The target is carbon monoxide dehydrogenase subunit G from Alicyclobacillus, or possibly one domain of it.

Target sequence: MQVSSEFEVKCPQEQVFAFVSTPERLAKCIPGCSQLTDLGEGNYGATLEVEVAFLKLKFDVTVRLTEVNAPSSLKAVVDGKPKALAGKLSGTVDLTVRAVDEQTTRIHYVLDQTITGKLGGIGQSVFRAKCEEMGSLFAENLKAALTHPQEALS

The binder is a 63-residue minibinder.

Starting design: GPHFDFYEVENDEEFDKVVKVIKKIYKEYFGVDLDDDEEAFKGLLKLENHPALRKKFKEELNA

The predicted pose of the binder on its target:
Amino acid sequence: MQVSSEFEVKCPQEQVFAFVSTPERLAKCIPGCSQLTDLGEGNYGATLEVEVAFLKLKFDVTVRLTEVNAPSSLKAVVDGKPKALAGKLSGTVDLTVRAVDEQTTRIHYVLDQTITGKLGGIGQSVFRAKCEEMGSLFAENLKAALTHPQEALS
Amino acid sequence: GPHFDFYEVENDEEFDKVVKVIKKIYKEYFGVDLDDDEEAFKGLLKLENHPALRKKFKEELNA
Repeated sequence: MQVSSEFEVKCPQEQVFAFVSTPERLAKCIPGCSQLTDLGEGNYGATLEVEVAFLKLKFDVTVRLTEVNAPSSLKAVVDGKPKALAGKLSGTVDLTVRAVDEQTTRIHYVLDQTITGKLGGIGQSVFRAKCEEMGSLFAENLKAALTHPQEALS
Repeated sequence: GPHFDFYEVENDEEFDKVVKVIKKIYKEYFGVDLDDDEEAFKGLLKLENHPALRKKFKEELNA
């Protein structure tokens, strides 16, 4: 299952890239993401709570940064394990950051995921719709964080 | 906790129960046999527009 999104933010490219390449800050923009922990060697752990098809699902997620090409791109591998169900979430994230002008940056990401086990029964079309909803909220949260200095400065 | 908007699934058995309850409601109220889990979850989403059946779903799920 592949989901992609593209949006613009009124923020210079280098500042945008510094933000998105800092997992502790970026995780705060991801709906349902909490308890981010630096596991060392470019690995991070978190809890992800997802509400889909009237179900609440909780995952233990591990993220490993595989490429960081400042100020333009990064790649990650994502592995998730449901806390309560048999199954596995596995995938990759490709994120690029490109200046449109000195004050505006275009952000593009591609999320490629495989969901196996009991969770796979919910279906790819249902999960795709949820990922698109979460992506829209992520974009809103990221724009707010990058354009509201109080949140960016803390 | 179990709020009427979202049900927290705690194991594989509860997941299977959700699927069974959705299929039961669709057979009883619409005369439709849902064949697999994906159809069941699509059907569950459609109950957003059916407050009485959403209530029935929650009652059956907690029985």

The target's site spans the strands and turn from E51 to K58, a loop from A84 to A86, and a mostly helical stretch from K118 to E133. It mixes greasy side chains with charged ones and exposed backbone.

All structures and binding changes here are computed, and none is confirmed by measurement. Each design adds binder mutations to the reference, the best design so far, and is compared with it.

## Design 1: F41->Y + E48->D

Q: In the binder's loop, F41 rests against target L55 and I122, and E48 against target F54. Does F41->Y + E48->D make a better predicted binder?

A: No, it is about the same, so the start remains the reference. Y41 lies by target R128 and A129 and hydrogen-bonds to E132, while D48 bonds to the backbone of target A53. The new polar contacts may simply offset the lost packing.

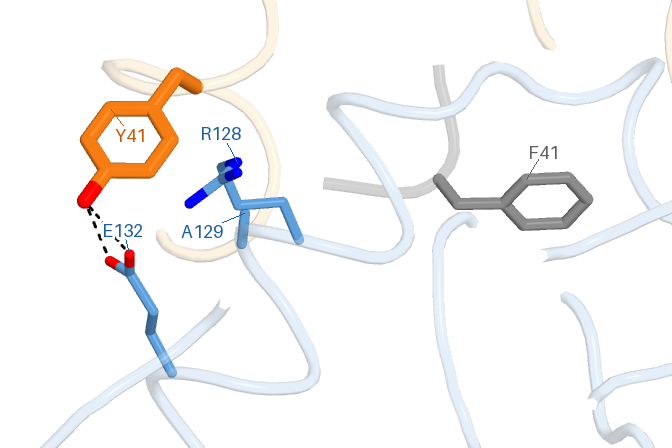
F41->Y near target R128, A129 and E132, with the old binder laid onto the new pose, the old side chain gray, the new one orange and target residues blue. Throughout, dashed lines are the polar contacts of just the one model drawn; some don't hold up in repeat predictions, and the text doesn't count them.

## Design 2: F15->Y + D37->E

Q: F15, in the binder's first helix, touches target L85, K118 and I122, and loop residue D37 touches target G121. Is F15->Y + D37->E likely to hurt the interaction?

A: No, it is predicted to help, and this becomes the reference. Y15 nestles among target L85, K118 and L119 and hydrogen-bonds to the L119 backbone. E37 gains a backbone hydrogen bond to target S125 and a salt bridge to R128. Tyrosine plausibly suits a greasy patch edged by free backbone, though either mutation could be responsible.

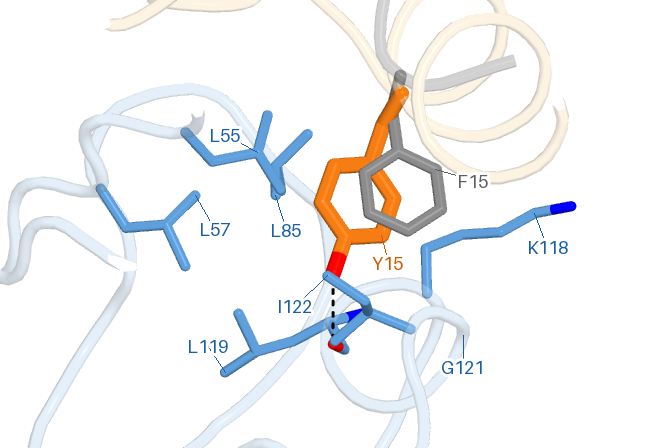
F15->Y with target L85, K118, L119 and I122.

## Design 3: K23->L + E48->D

Q: K23, in the first helix, bonds to the backbone of target G121 and leans on I122. E48 only grazes target E51 and V52. With K23->L + E48->D, would the modelled binder hold on more firmly?

A: No, less firmly in the model. L23 has no lasting contact, D48 merely brushes target F54, and binder Y15 trades its bond to target L119 for one to K118. Since E48->D was part of a neutral pair earlier, suspicion falls on leucine, which cannot donate lysine's side-chain hydrogen bond.

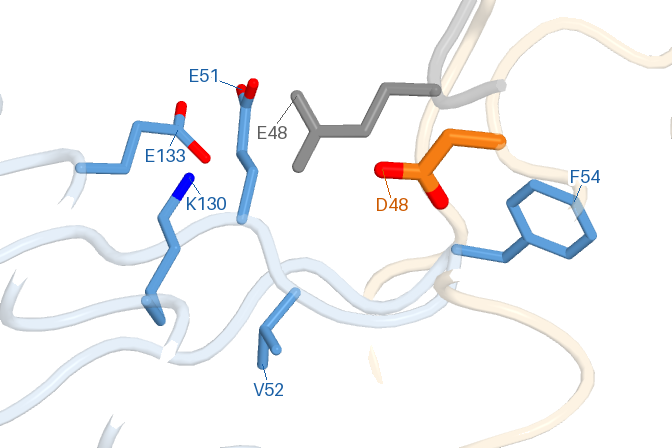
E48->D with target E51, V52 and F54.

## Design 4: D12->E + Y15->F

Q: In the first helix, D12 bonds to the backbone of target A86 and touches K118, while Y15 bonds to that of target L119. What is D12->E + Y15->F likely to do to binding?

A: Likely diminish it. E12 keeps the A86 bond. F15 still touches target L85 and L119 but has no hydroxyl to offer the backbone. That fits a useful role for tyrosine, although the longer acid at 12 may also cost something.

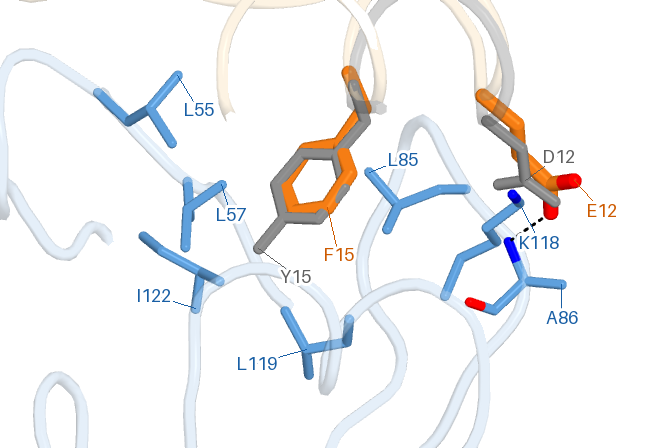
Y15->F and D12->E with target L85, A86, K118 and L119.

## Design 5: F6->Y + L44->P

Q: Loop residue F6 lies along target E51, F54, L55 and K56, and loop residue L44 touches target V52, A53 and V126. Does F6->Y + L44->P improve predicted binding?

A: Yes, it does, giving a new reference. Y6 keeps those neighbors and adds a hydrogen bond to target E51. P44 makes no stable contact, but binder L45 now pairs backbone to backbone with target A53. The added donor may help, as may a loop stiffened by proline.

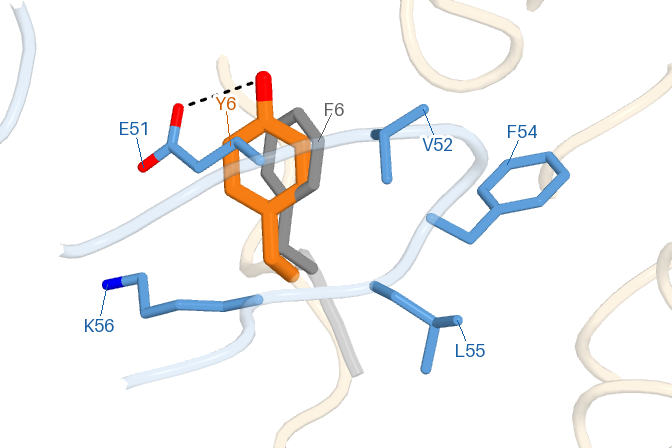
F6->Y with target E51, F54, L55 and K56.

## Design 6: I22->V + F41->L

Q: I22, in the first helix, meets target A53, L55 and I122. F41 now lies on target S125, V126 and A129. Would you expect I22->V + F41->L to hurt the interaction?

A: No, it probably stays the same, and the reference stands. V22 loses target L55 and L41 keeps only S125. Binder Y15 picks up L55, which may compensate for the smaller side chains.

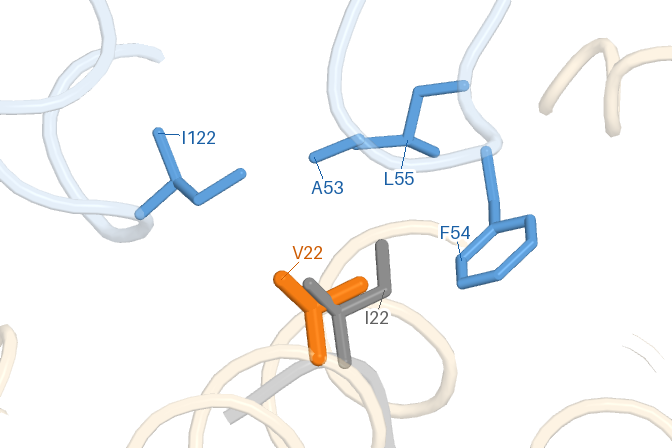
I22->V with target A53, L55 and I122.

## Design 7: Y7->F + F57->P

Q: Loop residue Y7 pairs its backbone with target F54 and K56. F57, in the binder's second helix, presses against target F54. Had Y7->F + F57->P been made, would the predicted grip be firmer?

A: No, the predicted grip is far weaker. F7 preserves the backbone pairing, but P57 loses hold of target F54. Proline removes an aromatic contact and tends to disrupt helices, making it the likelier cause, though it is not tested alone.

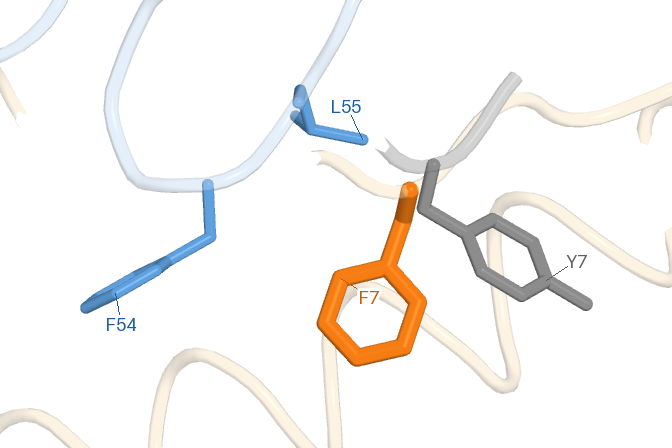
Y7->F with target F54 and L55.

## Design 8: Y15->I + Y26->T

Q: Y15 touches target L85 and K118 and bonds to L119. Y26, further along the same helix, covers target A53. What is Y15->I + Y26->T likely to do to binding?

A: Likely diminish it greatly. I15 still meets target K118 and L119 but loses L85 and the hydrogen bond, and T26 falls out of contact. These short, branched side chains probably cannot reach as the tyrosines do.

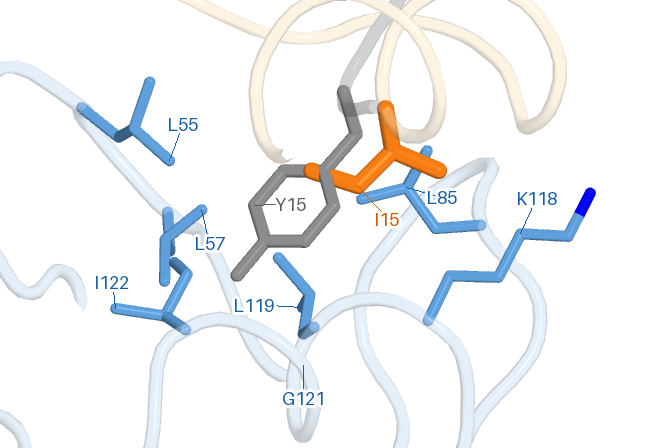
Y15->I with target L85, K118 and L119.

## Design 9: L34->W + F41->L

Q: Loop residue L34 touches target V126, which F41 also covers along with S125 and A129. Does L34->W + F41->L make a better predicted binder?

A: No, a worse one in the model. W34 keeps V126 and bonds to the backbone of target I122, while L41 retains only S125. However, binder V19, I22 and K23 all lose I122, suggesting that the bulky indole displaces the first helix's packing.

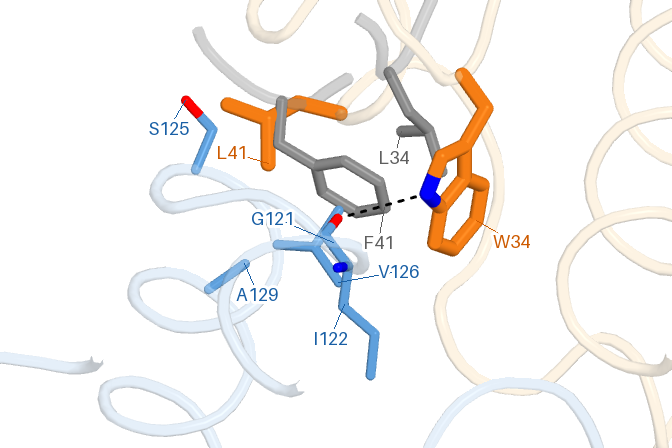
L34->W and F41->L with target I122, S125, V126 and A129.

## Design 10: E8->Y + L53->Y

Q: Loop residue E8 forms a salt bridge with target K58, and L53, in the binder's second helix, just skims target F54. Is E8->Y + L53->Y likely to hurt?

A: Yes, it likely does. Y8 lies against K58 without the charge pairing, and Y53 makes fuller contact with target F54. The lost salt bridge might matter, or either ring might fit poorly; the contacts do not settle it.

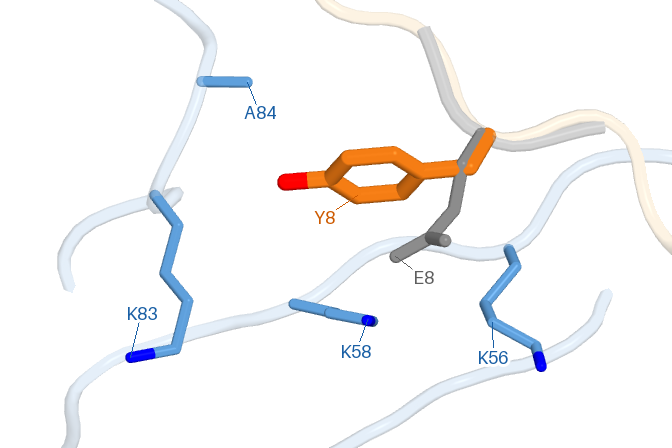
E8->Y with target K56 and K58.

## Design 11: L45->W + R54->V

Q: Loop residue L45 pairs with the backbone of target A53 and touches A129, K130 and E133. Binder R54, in the second helix, lies against target F54. Would L45->W + R54->V give a firmer predicted hold?

A: No, about as firm as before in the model, so neither is kept. W45 has no persistent contact and V54 hardly reaches the target. Binder I22, I25 and Y26 close around target F54, perhaps making up the loss.

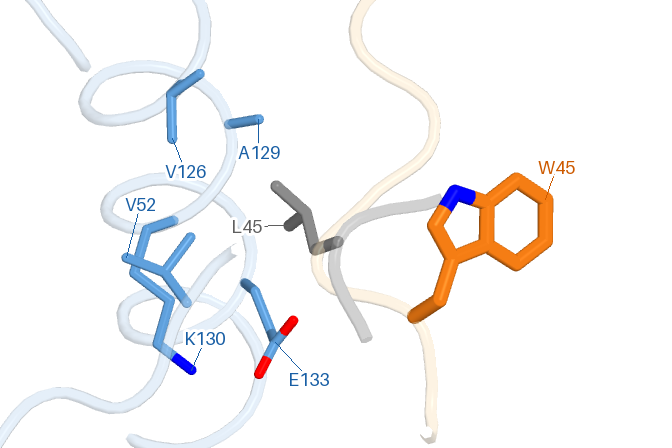
L45->W with target A129, K130 and E133.

## Design 12: E8->S + F41->S

Q: E8 pairs with target K58, and F41 covers target S125, V126 and A129. What is E8->S + F41->S likely to do to binding?

A: Likely nothing, and the reference stays. S8 only brushes target K56, and S41 target S125, while binder Y7 and Y15 gain contact with target L55. Neither the salt bridge nor the ring seems essential, so charge loss alone is a doubtful explanation for design 10.

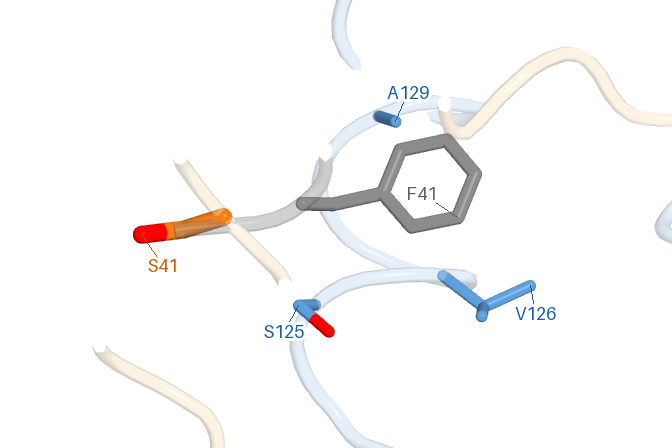
F41->S with target S125, V126 and A129.

## Design 13: F41->L + F57->Y

Q: F41 sits on the target helix around V126, and binder F57 on target F54. Does F41->L + F57->Y improve predicted binding?

A: No, predicted binding worsens. L41 scarcely touches target S125, while Y57 still meets F54. Because F41->L was tolerated in design 6, the added hydroxyl at 57 is a suspect, but the contacts show no clear cause.

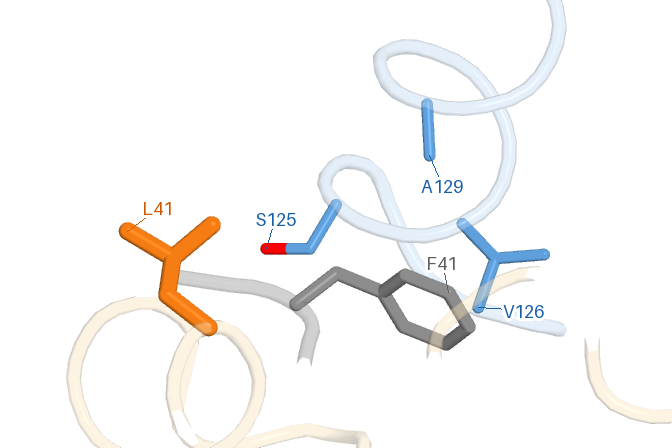
F41->L with target S125, V126 and A129.

## Design 14: Y6->W + L45->M

Q: Y6 hydrogen-bonds to target E51 and lies along F54 to K56. L45 bridges target A53 and the helix around K130. Should Y6->W + L45->M be expected to hurt?

A: No, the interaction probably stays the same, and neither is adopted. W6 also bonds to E51 and adds target V52, while M45 makes no lasting contact. Position 6 apparently accepts another donor, and leucine at 45 again looks dispensable.

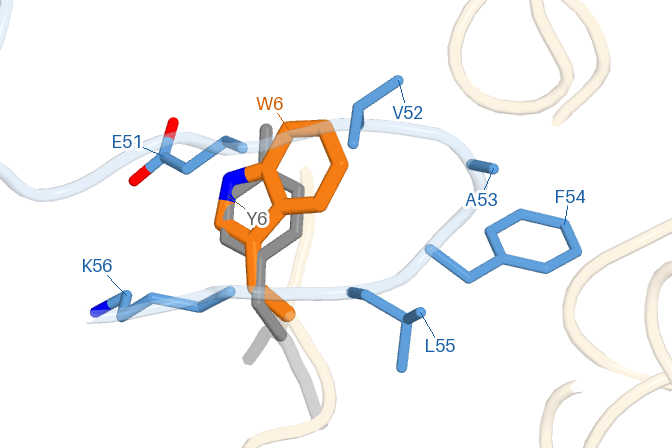
Y6->W with target E51, V52, F54, L55 and K56.

## Design 15: V18->I + F41->I

Q: V18, in the first helix, touches target L55, and F41 spans target S125, V126 and A129. With V18->I + F41->I, would the modelled binder hold on more firmly?

A: No, less firmly in the model. I18 keeps L55, I41 touches only V126, and binder L45 and E48 lose target E133 and F54, respectively. Since even serine was tolerated at 41, crowding at 18 or awkward branching at 41 seems likelier than lost coverage.

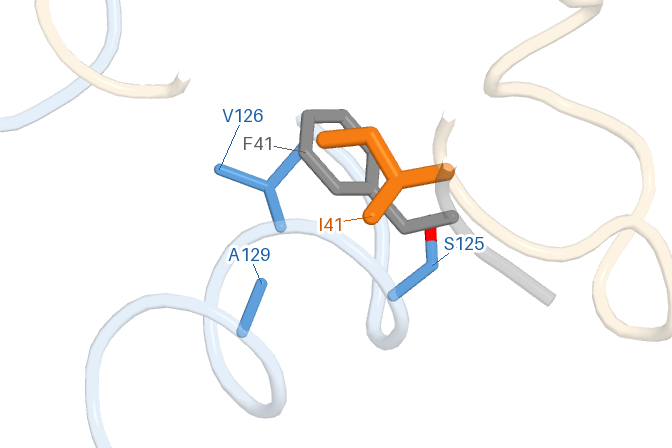
F41->I with target S125, V126 and A129.

## Design 16: E8->D + L34->I

Q: E8 pairs with target K58, and L34 rests on target V126. What is E8->D + L34->I likely to do to binding?

A: Likely diminish it. D8 keeps the salt bridge, while I34 swaps V126 for a backbone hydrogen bond to target S125. Binder K42 and K46 gain salt bridges to target E132 and E133, but binder I22 loses target I122 and binder L45 its bond to target A53. As with tryptophan, changing 34 may unsettle nearby packing.

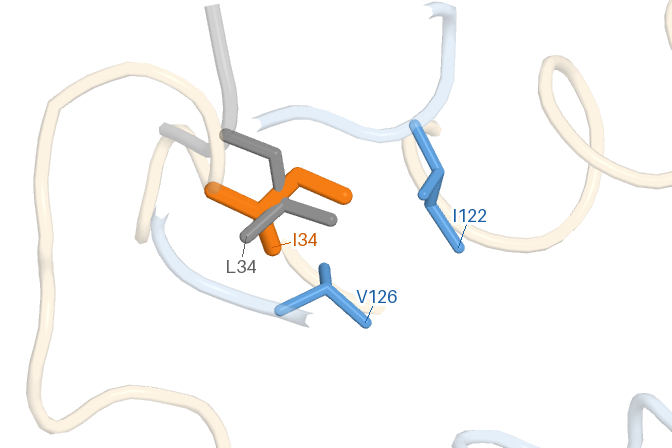
L34->I with target I122 and V126.

## Design 17: Y6->N + E39->Q

Q: Y6 bonds to target E51 and lines F54 to K56, while loop residue E39 is only in glancing contact with target S125. Does Y6->N + E39->Q make a better predicted binder?

A: Yes, predicted binding improves, and this becomes the reference. N6 keeps the E51 bond and the contacts with F54 to K56, so a ring appears unnecessary. Q39 still only grazes S125. Binder Y15 and L45 gain target L55 and V52, though binder E48 comes near the like-charged target E51. A more compact donor or one less negative charge could explain the gain.

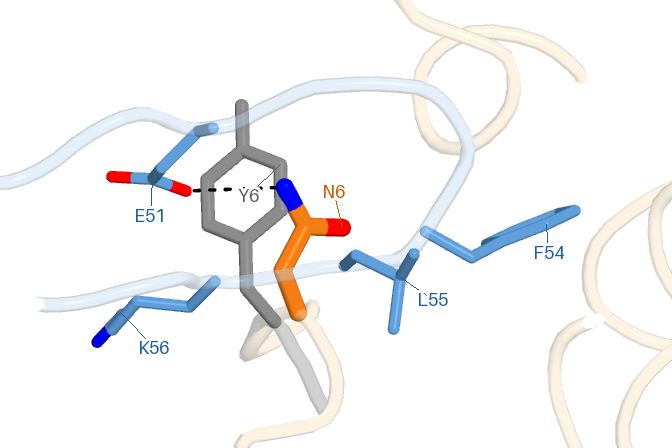
Y6->N with target E51, F54, L55 and K56.

## What the target wants

Design 17 is the best overall, with a confidently modelled interface and far better predicted binding than the start. It carries F6->N + F15->Y + D37->E + E39->Q + L44->P.

Final design: GPHFDNYEVENDEEYDKVVKVIKKIYKEYFGVDLDDEEQAFKGPLKLENHPALRKKFKEELNA

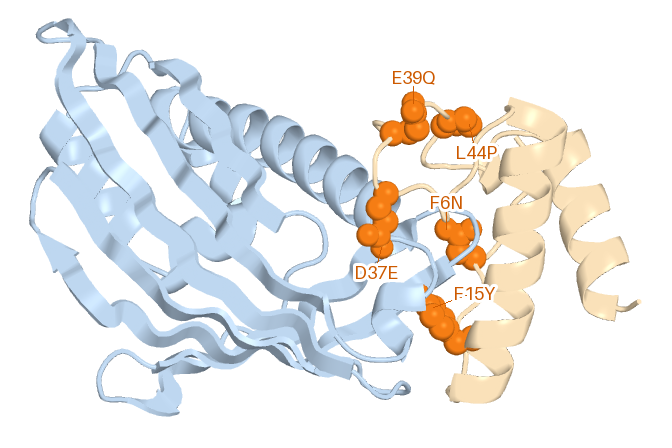
The final complex, with the target pale blue, the binder pale orange and side chains that differ from the start as orange spheres.

Because mutations come in pairs, each preference is an inference. Along the target's strand, the predictions favor a hydrogen-bond donor at binder position 6 for target E51, and backbone pairing from binder Y7 to target F54 and K56. Target F54 is cradled by binder F4, L47, L53, R54 and F57, with phenylalanine favored at 57.

In the first helix, they favor tyrosine at 15, which combines packing with a bond to the target L119 backbone. Binder D12 and K23 bond to the backbones of target A86 and G121, and binder D16 pairs with target K118. Binder V18, V19, I22 and Y26 supply a greasy face for target A53, L55 and I122, while binder L34 covers target V126.

Binder positions 8, 41 and 45 look more forgiving, though some pairs changing 8 or 41 fare worse. The predictions argue against proline in the second helix, shrinking the tyrosines at 15 and 26, and adding hydrogen bonds or salt bridges at the expense of packing around target I122.